Interviewer: How does a binder grip a site where greasy side chains lie among acidic ones, beside a strand and a short loop? The target is the bacterial UPF0235 protein NCTC10437_02695, and the binder is a nanobody, numbered sequentially rather than by an antibody scheme.

Target: MADIISVRVKPGSRKGPLVETSADGELTIYVREPAVDGKANAAVIRLLAEHLGVPRSRIELAAGASSRLKRFRVT

Starting nanobody: QLQLVESGGGLVQAGGSMRLSCAASGSTIGLMYGWHRQAPGKQRELVAAILVDATKYDDSVKGRFTISRDNTKNTVYLQMNSLKVEDTAVYYCARKVDYASPEYDYWGQGTQVTVSS

Backbone model:
Amino acid sequence: MADIISVRVKPGSRKGPLVETSADGELTIYVREPAVDGKANAAVIRLLAEHLGVPRSRIELAAGASSRLKRFRVT
Amino acid sequence: QLQLVESGGGLVQAGGSMRLSCAASGSTIGLMYGWHRQAPGKQRELVAAILVDATKYDDSVKGRFTISRDNTKNTVYLQMNSLKVEDTAVYYCARKVDYASPEYDYWGQGTQVTVSS
Repeated sequence: MADIISVRVKPGSRKGPLVETSADGELTIYVREPAVDGKANAAVIRLLAEHLGVPRSRIELAAGASSRLKRFRVT
Repeated sequence: QLQLVESGGGLVQAGGSMRLSCAASGSTIGLMYGWHRQAPGKQRELVAAILVDATKYDDSVKGRFTISRDNTKNTVYLQMNSLKVEDTAVYYCARKVDYASPEYDYWGQGTQVTVSS
């Protein structure tokens, strides 16, 4: 069983790197990397891993590869 | 599989304090937890929730209750201060797996808290 985390991604943002978290279950992740060639996705996984306190290898993009609303599986 | 075991409940006088613990066994990471309570004849209600470092409280317990976690012990706590008779209930620890879902997925067996006047 894995946790499923919904993340709104703000790529190409000078606010990044930043993670905003709500106890309602919503996360917004700001990254400076552009939404191109998976660069933003890699940065989001790195920030999510740091925020959760887990190795990056436990985090997998489950849905929304080309969407700013992404779902990650954490094992 | 994931199991949640509450402890720390019991009888306490009004105005007193009590800390509930929720041990999450069989899990490596559980990031979204909530404490719920159910008084006799009432529906179960969310009391406090935590996701990473973000917290949320029911208005009836704000300023009196504090949810916290110790990730090294895989344990979630509910510190209850200034207890009132109205706080008497069975308290449940719960974990949400799909954070966007309105429902919690795993539940403990509950621990009774009784506040006497």

Designer: It has to match both shape and polarity. Every structure and binding effect we discuss is computed, not measured.

Interviewer: Binder Leu31 touches target Leu52, binder Val52 touches target His51, and binder Ala100 grazes target Ser6 and Arg71. Does L31V+V52E+A100D improve affinity?

Designer: No, predicted affinity drops sharply, and no reliable pose emerges. Added acids may suit this acidic site poorly, but no single mutation can be blamed.

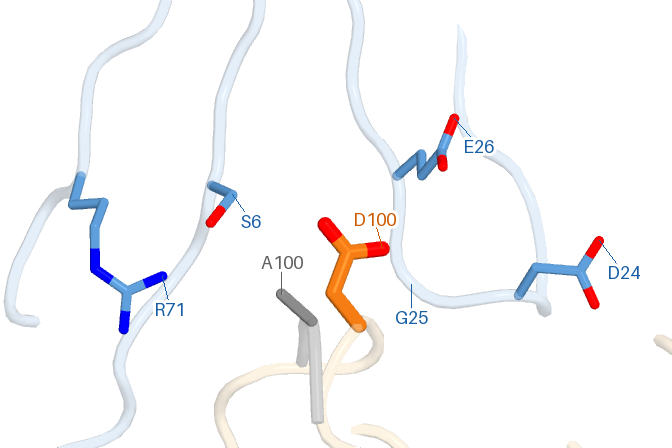
A100D laid onto the earlier pose, with the old side chain gray, the new one orange, and target residues including Ser6 and Arg71 blue. Here and below, any dashes link polar atoms that lie close in one sampled model; the text counts only contacts that most of the models share.

Interviewer: Binder Val97, in CDR3, hydrogen-bonds backbone to backbone with target Ile4. True or false: V97R strengthens binding.

Designer: False; predicted binding gets far weaker, with no convincing placement. A long, charged side chain may disrupt that pairing.

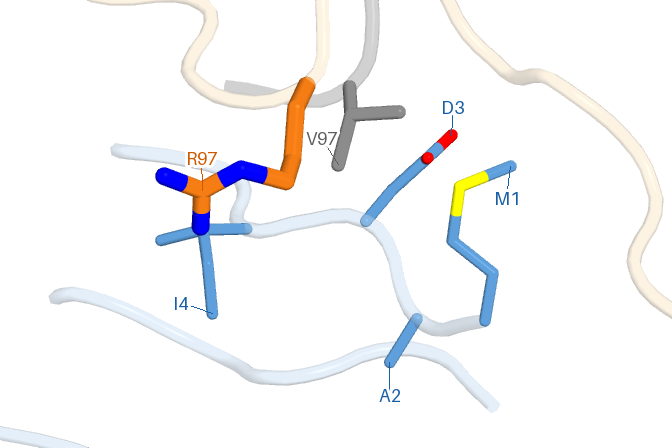
V97R beside target Met1 through Ile4.

Interviewer: Binder Met32, in CDR1, rests on target Asp24 and Gly25. Say we engineer in M32F. Gain, loss, or no real change?

Designer: A predicted gain, making this the running best. The ring keeps both contacts and adds target Ala23, probably because a flat face suits this loop.

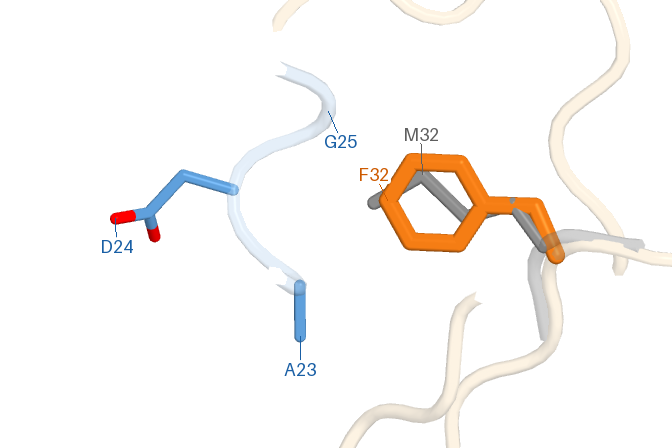
M32F beside target Ala23, Asp24 and Gly25.

Interviewer: Binder Ala54, in CDR2, meets target Thr21 and Ser22. True or false: A54Y costs binding.

Designer: True, the predicted loss is large. Tyrosine reaches target Ala23 through Gly25, hydrogen-bonding to the Ala23 backbone, but binder Phe32 loses that stretch. The rings seem to compete.

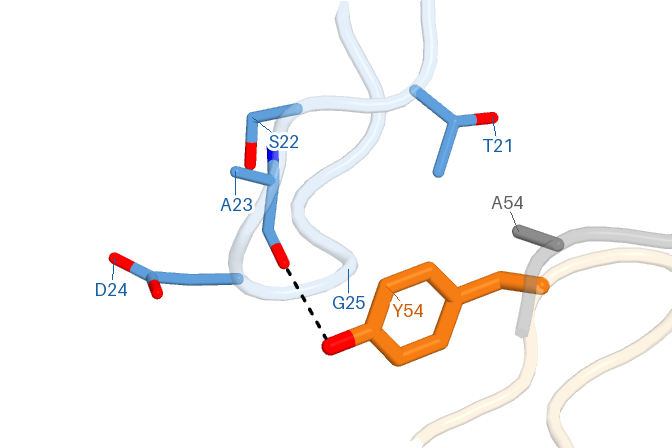
A54Y beside target Thr21 through Gly25.

Interviewer: Binder Leu31 and Val52 touch target Leu52 and His51 respectively, and binder Leu51 touches target Thr21 and Gly25. Is L31W+L51F+V52I a stronger or weaker candidate?

Designer: Stronger, by prediction, and all three carry forward. Tryptophan adds target Val54, phenylalanine adds target Glu26 and Leu27, and isoleucine adds target Leu27 and Leu52. Fuller hydrophobic coverage probably helps, though the credit can't be divided.

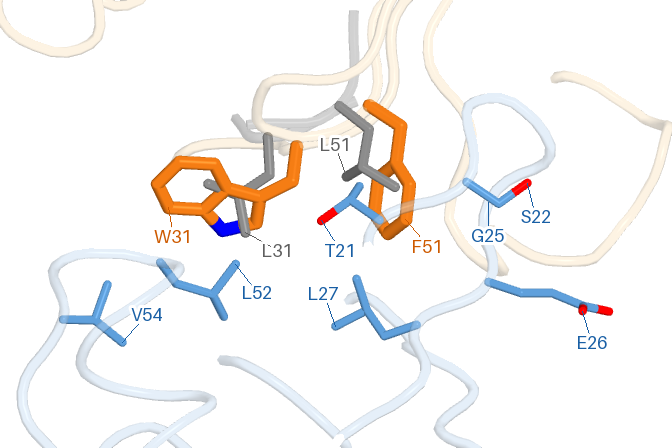
L51F and L31W with target Thr21, Leu27, Leu52 and Val54.

Interviewer: Binder Phe51 and Ile52 now share target Leu27, while binder Ala54 meets target Thr21 and Ala23. Could you tell me whether F51I+I52L+A54I improves affinity?

Designer: No, modelled affinity falls steeply. Binder Ile51 retains only target Gly25, and binder Phe32 leaves target Asp24 and Gly25. Losing the ring may matter, but this mutant doesn't isolate it.

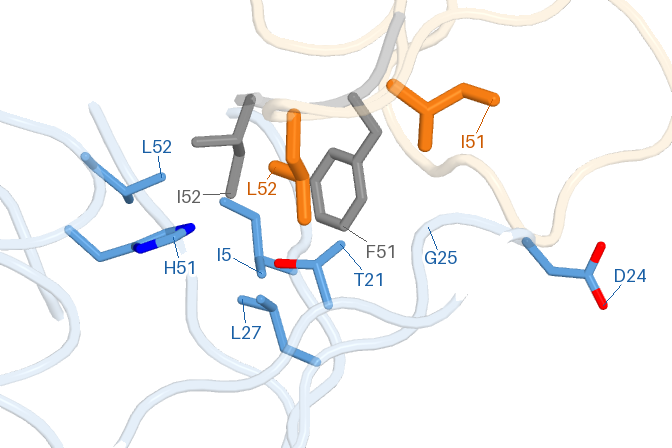
F51I and I52L with target Ile5, Gly25 and Leu27.

Interviewer: Binder Phe32 lies against target Asp24 and Gly25. True or false: F32Q strengthens binding.

Designer: False; computed binding weakens. Glutamine hydrogen-bonds to the backbone of target Ala23, apparently too little to replace the ring's packing.

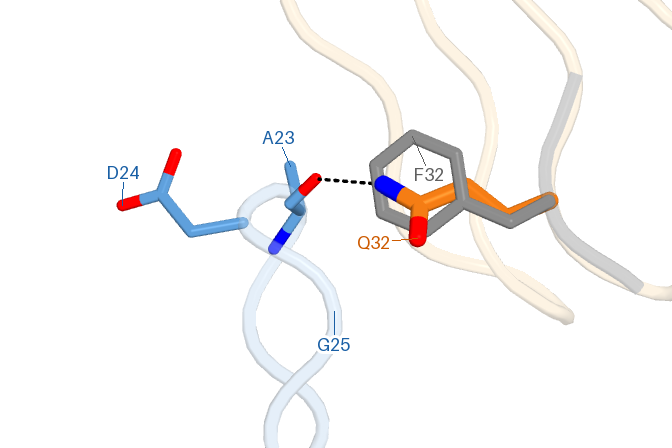
F32Q beside target Ala23 through Gly25.

Interviewer: Binder Phe51 covers target Thr21, Gly25, Glu26 and Leu27. Say we make F51W. Gain, loss, or neither?

Designer: A large predicted loss. Tryptophan hydrogen-bonds to the backbone of target Ser22 but abandons Glu26 and Leu27, and binder Phe32 loses its hold. The larger ring probably doesn't fit.

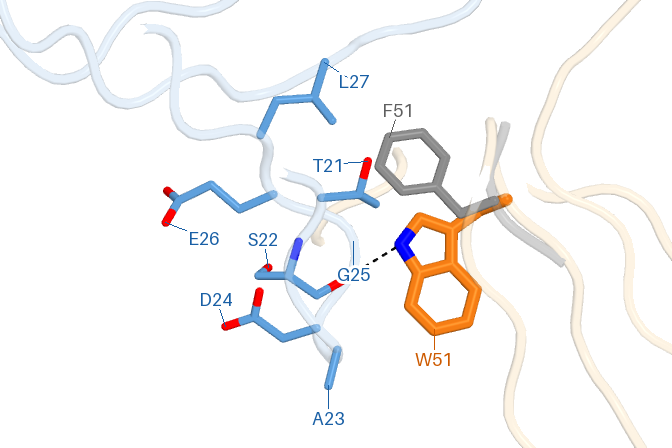
F51W beside target Thr21 through Leu27.

Interviewer: Back to binder Phe32, on target Asp24 and Gly25. True or false: F32S costs binding.

Designer: True, and heavily, in the prediction. Serine only brushes target Asp3 and seems too small to cover the loop.

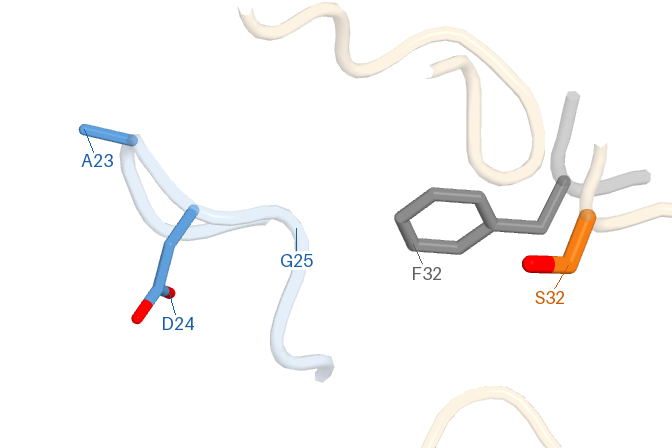
F32S beside target Ala23 through Gly25.

Interviewer: Binder Lys96 hardly reaches target Asp3. Would K96Y be stronger or weaker?

Designer: Far weaker, the prediction suggests, with no dependable pose. That faint contact doesn't explain it.

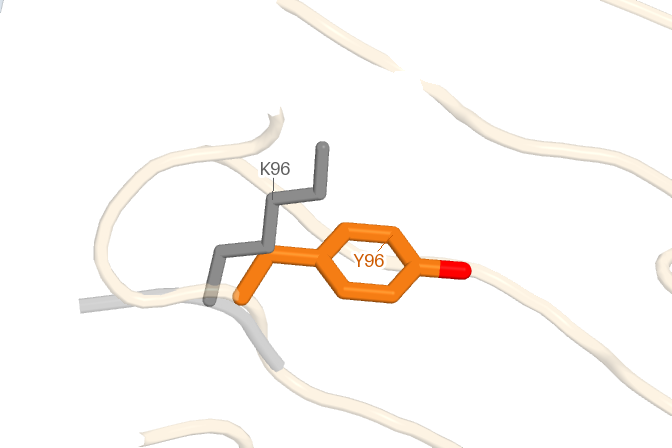
K96Y laid onto the earlier pose, with no target residue near enough to draw.

Interviewer: Binder Thr28 touches target Thr75, while binder Arg95 and Asp98 form salt bridges with target Asp3 and Arg71 respectively. Does T28K+R95L+D98T improve affinity?

Designer: No, expected affinity drops greatly. Binder Lys28 pairs with target Asp3, but both original bridges vanish. That is plausibly a poor trade, though the individual effects are unknown.

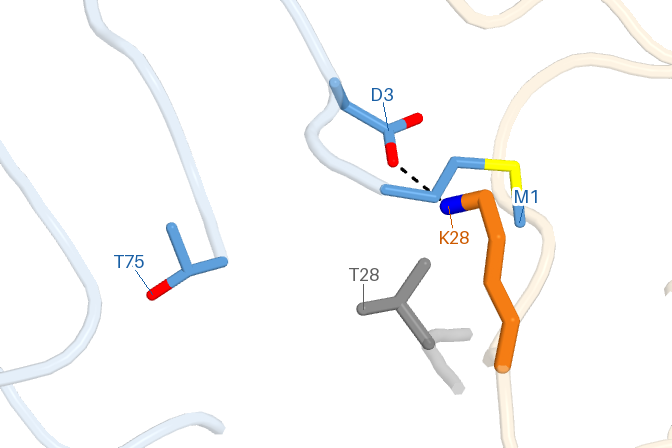
T28K with target Met1, Asp3 and Thr75.

Interviewer: Binder Ile29 just skims target Asp3. True or false: I29H strengthens binding.

Designer: False; modelled binding is much weaker, and the placement is uncertain. Isoleucine might support CDR1's shape, but the contacts don't say.

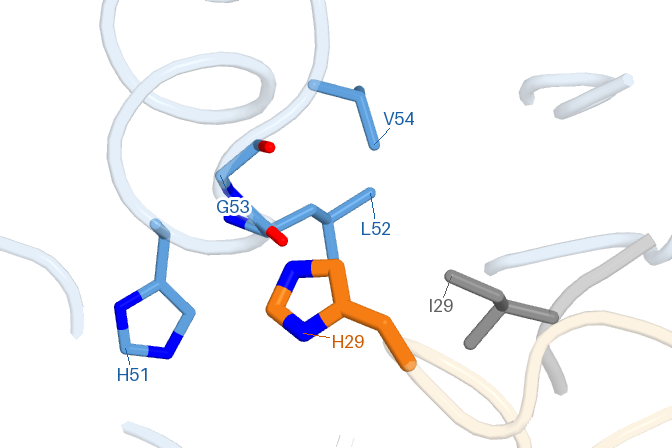
I29H laid onto the earlier pose, near target His51 through Val54.

Interviewer: Binder Tyr99 hydrogen-bonds to target Asp3, contacts Asp3, Ile5 and Gly25 there, and pairs backbones with target Ile4. Suppose we introduce Y99L. Gain, loss, or no change?

Designer: A predicted loss. Leucine keeps the backbone pairing, and binder Trp31 gains target Asp3, but losing the side-chain hydrogen bond and the target Gly25 contact probably outweighs that.

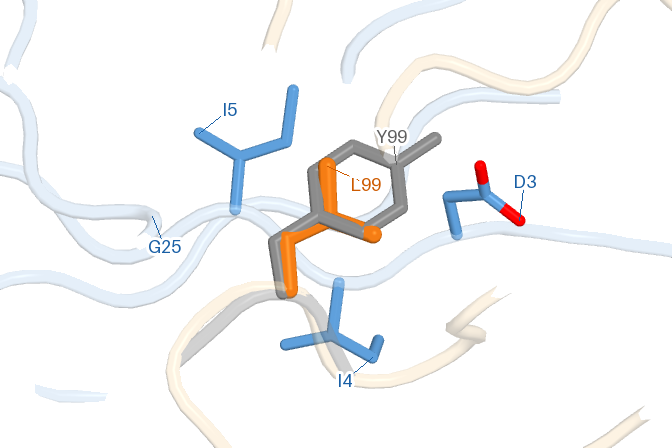
Y99L with target Asp3, Ile4, Ile5 and Gly25.

Interviewer: Take that same tyrosine, spanning target Asp3 and Gly25. True or false: Y99T costs binding.

Designer: False; it gains predicted binding and becomes the running best. Threonine keeps the pairing and adds hydrogen bonds to the backbones of target Ile4 and Gly25, while binder Trp31 gains target Asp3 and Ile5. A short hydroxyl side chain seems to tie strand and loop together.

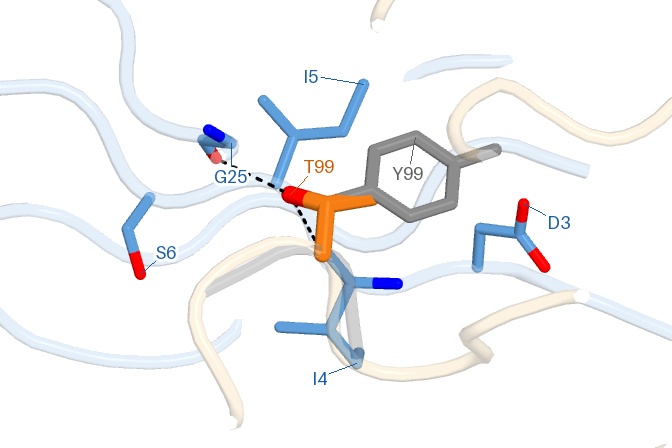
Y99T with target Asp3 through Ser6, and Gly25.

Interviewer: With binder Thr99 linking target Ile4 and Gly25, is T99H stronger or weaker?

Designer: Much weaker, as modelled. Histidine bonds to the backbone of target Asp24 instead, and binder Phe32 shifts off the loop. Polarity alone apparently can't replace threonine's geometry.

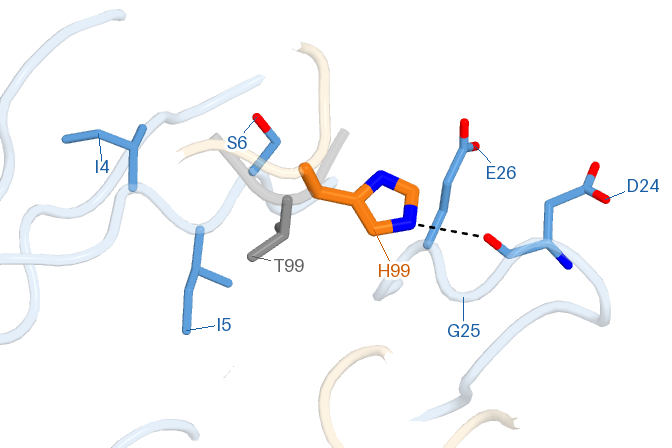
T99H with target Ile4, Asp24 and Gly25.

Interviewer: Binder Ile52 nestles among target Thr21, Leu27, His51 and Leu52. Does I52F improve affinity?

Designer: No, predicted affinity drops. Phenylalanine keeps those partners, but contacts slip elsewhere, including binder Phe51 on target Ile5. Its bulk may nudge the binder aside.

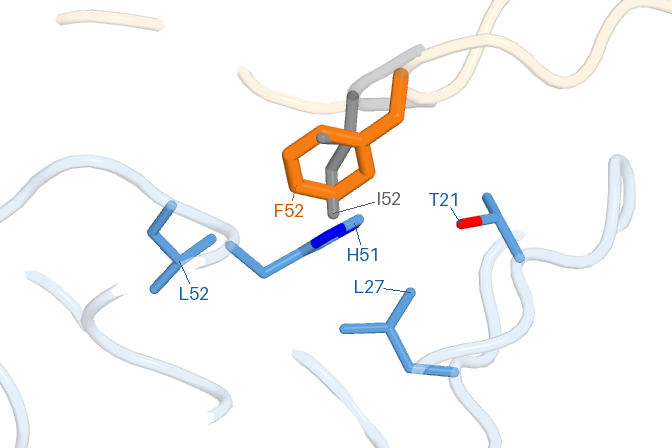
I52F with target Thr21, Leu27, His51 and Leu52.

Interviewer: Binder Lys56 touches target Ala23 and forms a salt bridge with target Asp24. True or false: K56L strengthens binding.

Designer: False; predicted binding is essentially unchanged, so lysine stays. Leucine loses the bridge and merely grazes target Ala23. Perhaps competition from water makes that bridge worth little.

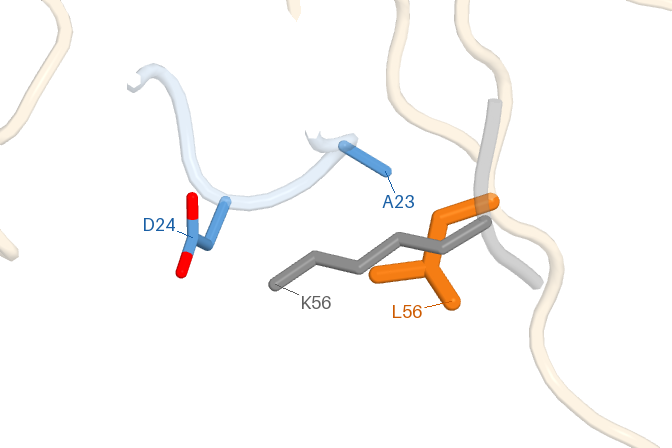
K56L beside target Ala23 and Asp24.

Interviewer: Binder Ala54 sits against target Thr21 and Ala23. Say we make A54W. Gain, loss, or no real change?

Designer: A computed loss. Tryptophan hydrogen-bonds to the backbones of target Ser22 and Ala23, but binder Phe32 loses the loop and binder Phe51 loses target Thr21. As with tyrosine, crowding seems likely.

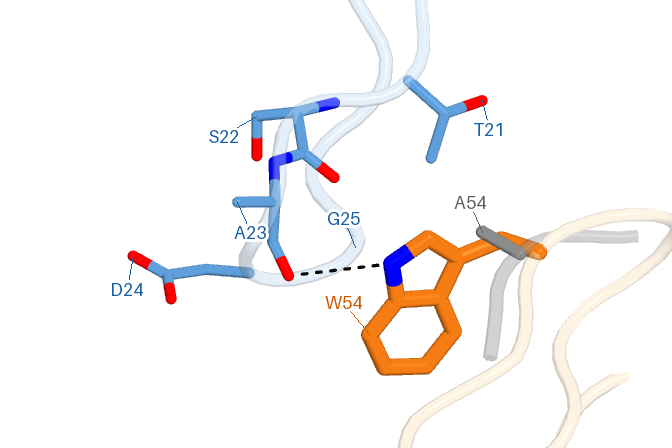
A54W beside target Thr21 through Gly25.

Interviewer: Which design comes out best overall?

Designer: The one carrying L31W+M32F+L51F+V52I+Y99T. It is predicted to bind far better than the start, with a confidently modelled interface.

Final nanobody: QLQLVESGGGLVQAGGSMRLSCAASGSTIGWFYGWHRQAPGKQRELVAAIFIDATKYDDSVKGRFTISRDNTKNTVYLQMNSLKVEDTAVYYCARKVDTASPEYDYWGQGTQVTVSS

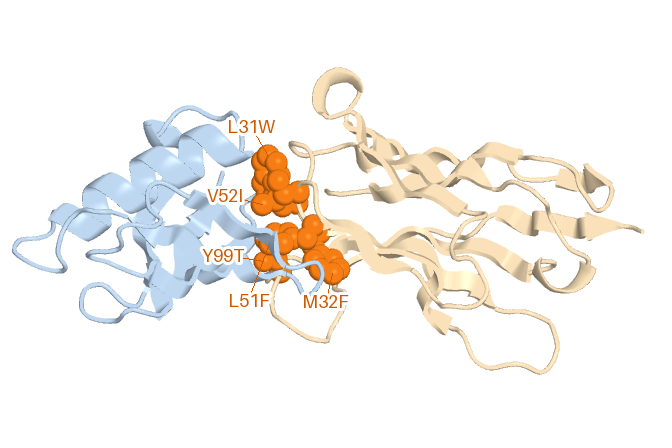
The final complex, with the target pale blue, the binder pale orange, and side chains that differ from the start as orange spheres.

Interviewer: So what does this target want from a binder?

Designer: The predictions favor fitted hydrophobic side chains in CDR1 and CDR2. Binder Phe32 covers target Asp24 and Gly25, where methionine, glutamine and serine do less well. Binder Trp31, Phe51 and Ile52, favored as a group, cover the greasy surface around target Ile5, Leu27 and Leu52.

In CDR3, they favor backbone pairing with target Ile4 through binder Val97 and Thr99, with threonine's small hydroxyl side chain also reaching target Gly25. The salt bridges from binder Arg95 and Asp98 look worth keeping, though the evidence comes from a combined mutant, whereas the one from binder Lys56 seems dispensable.

On the binder, the predictions argue for keeping position 54 small, avoiding extra bulk at 51 and 52, and avoiding arginine at 97. They also warn against treating Ile29 and Lys96 as free to change because they make little contact. Above all, a new hydrogen bond to the target's loop is not expected to pay if it displaces the packing already there.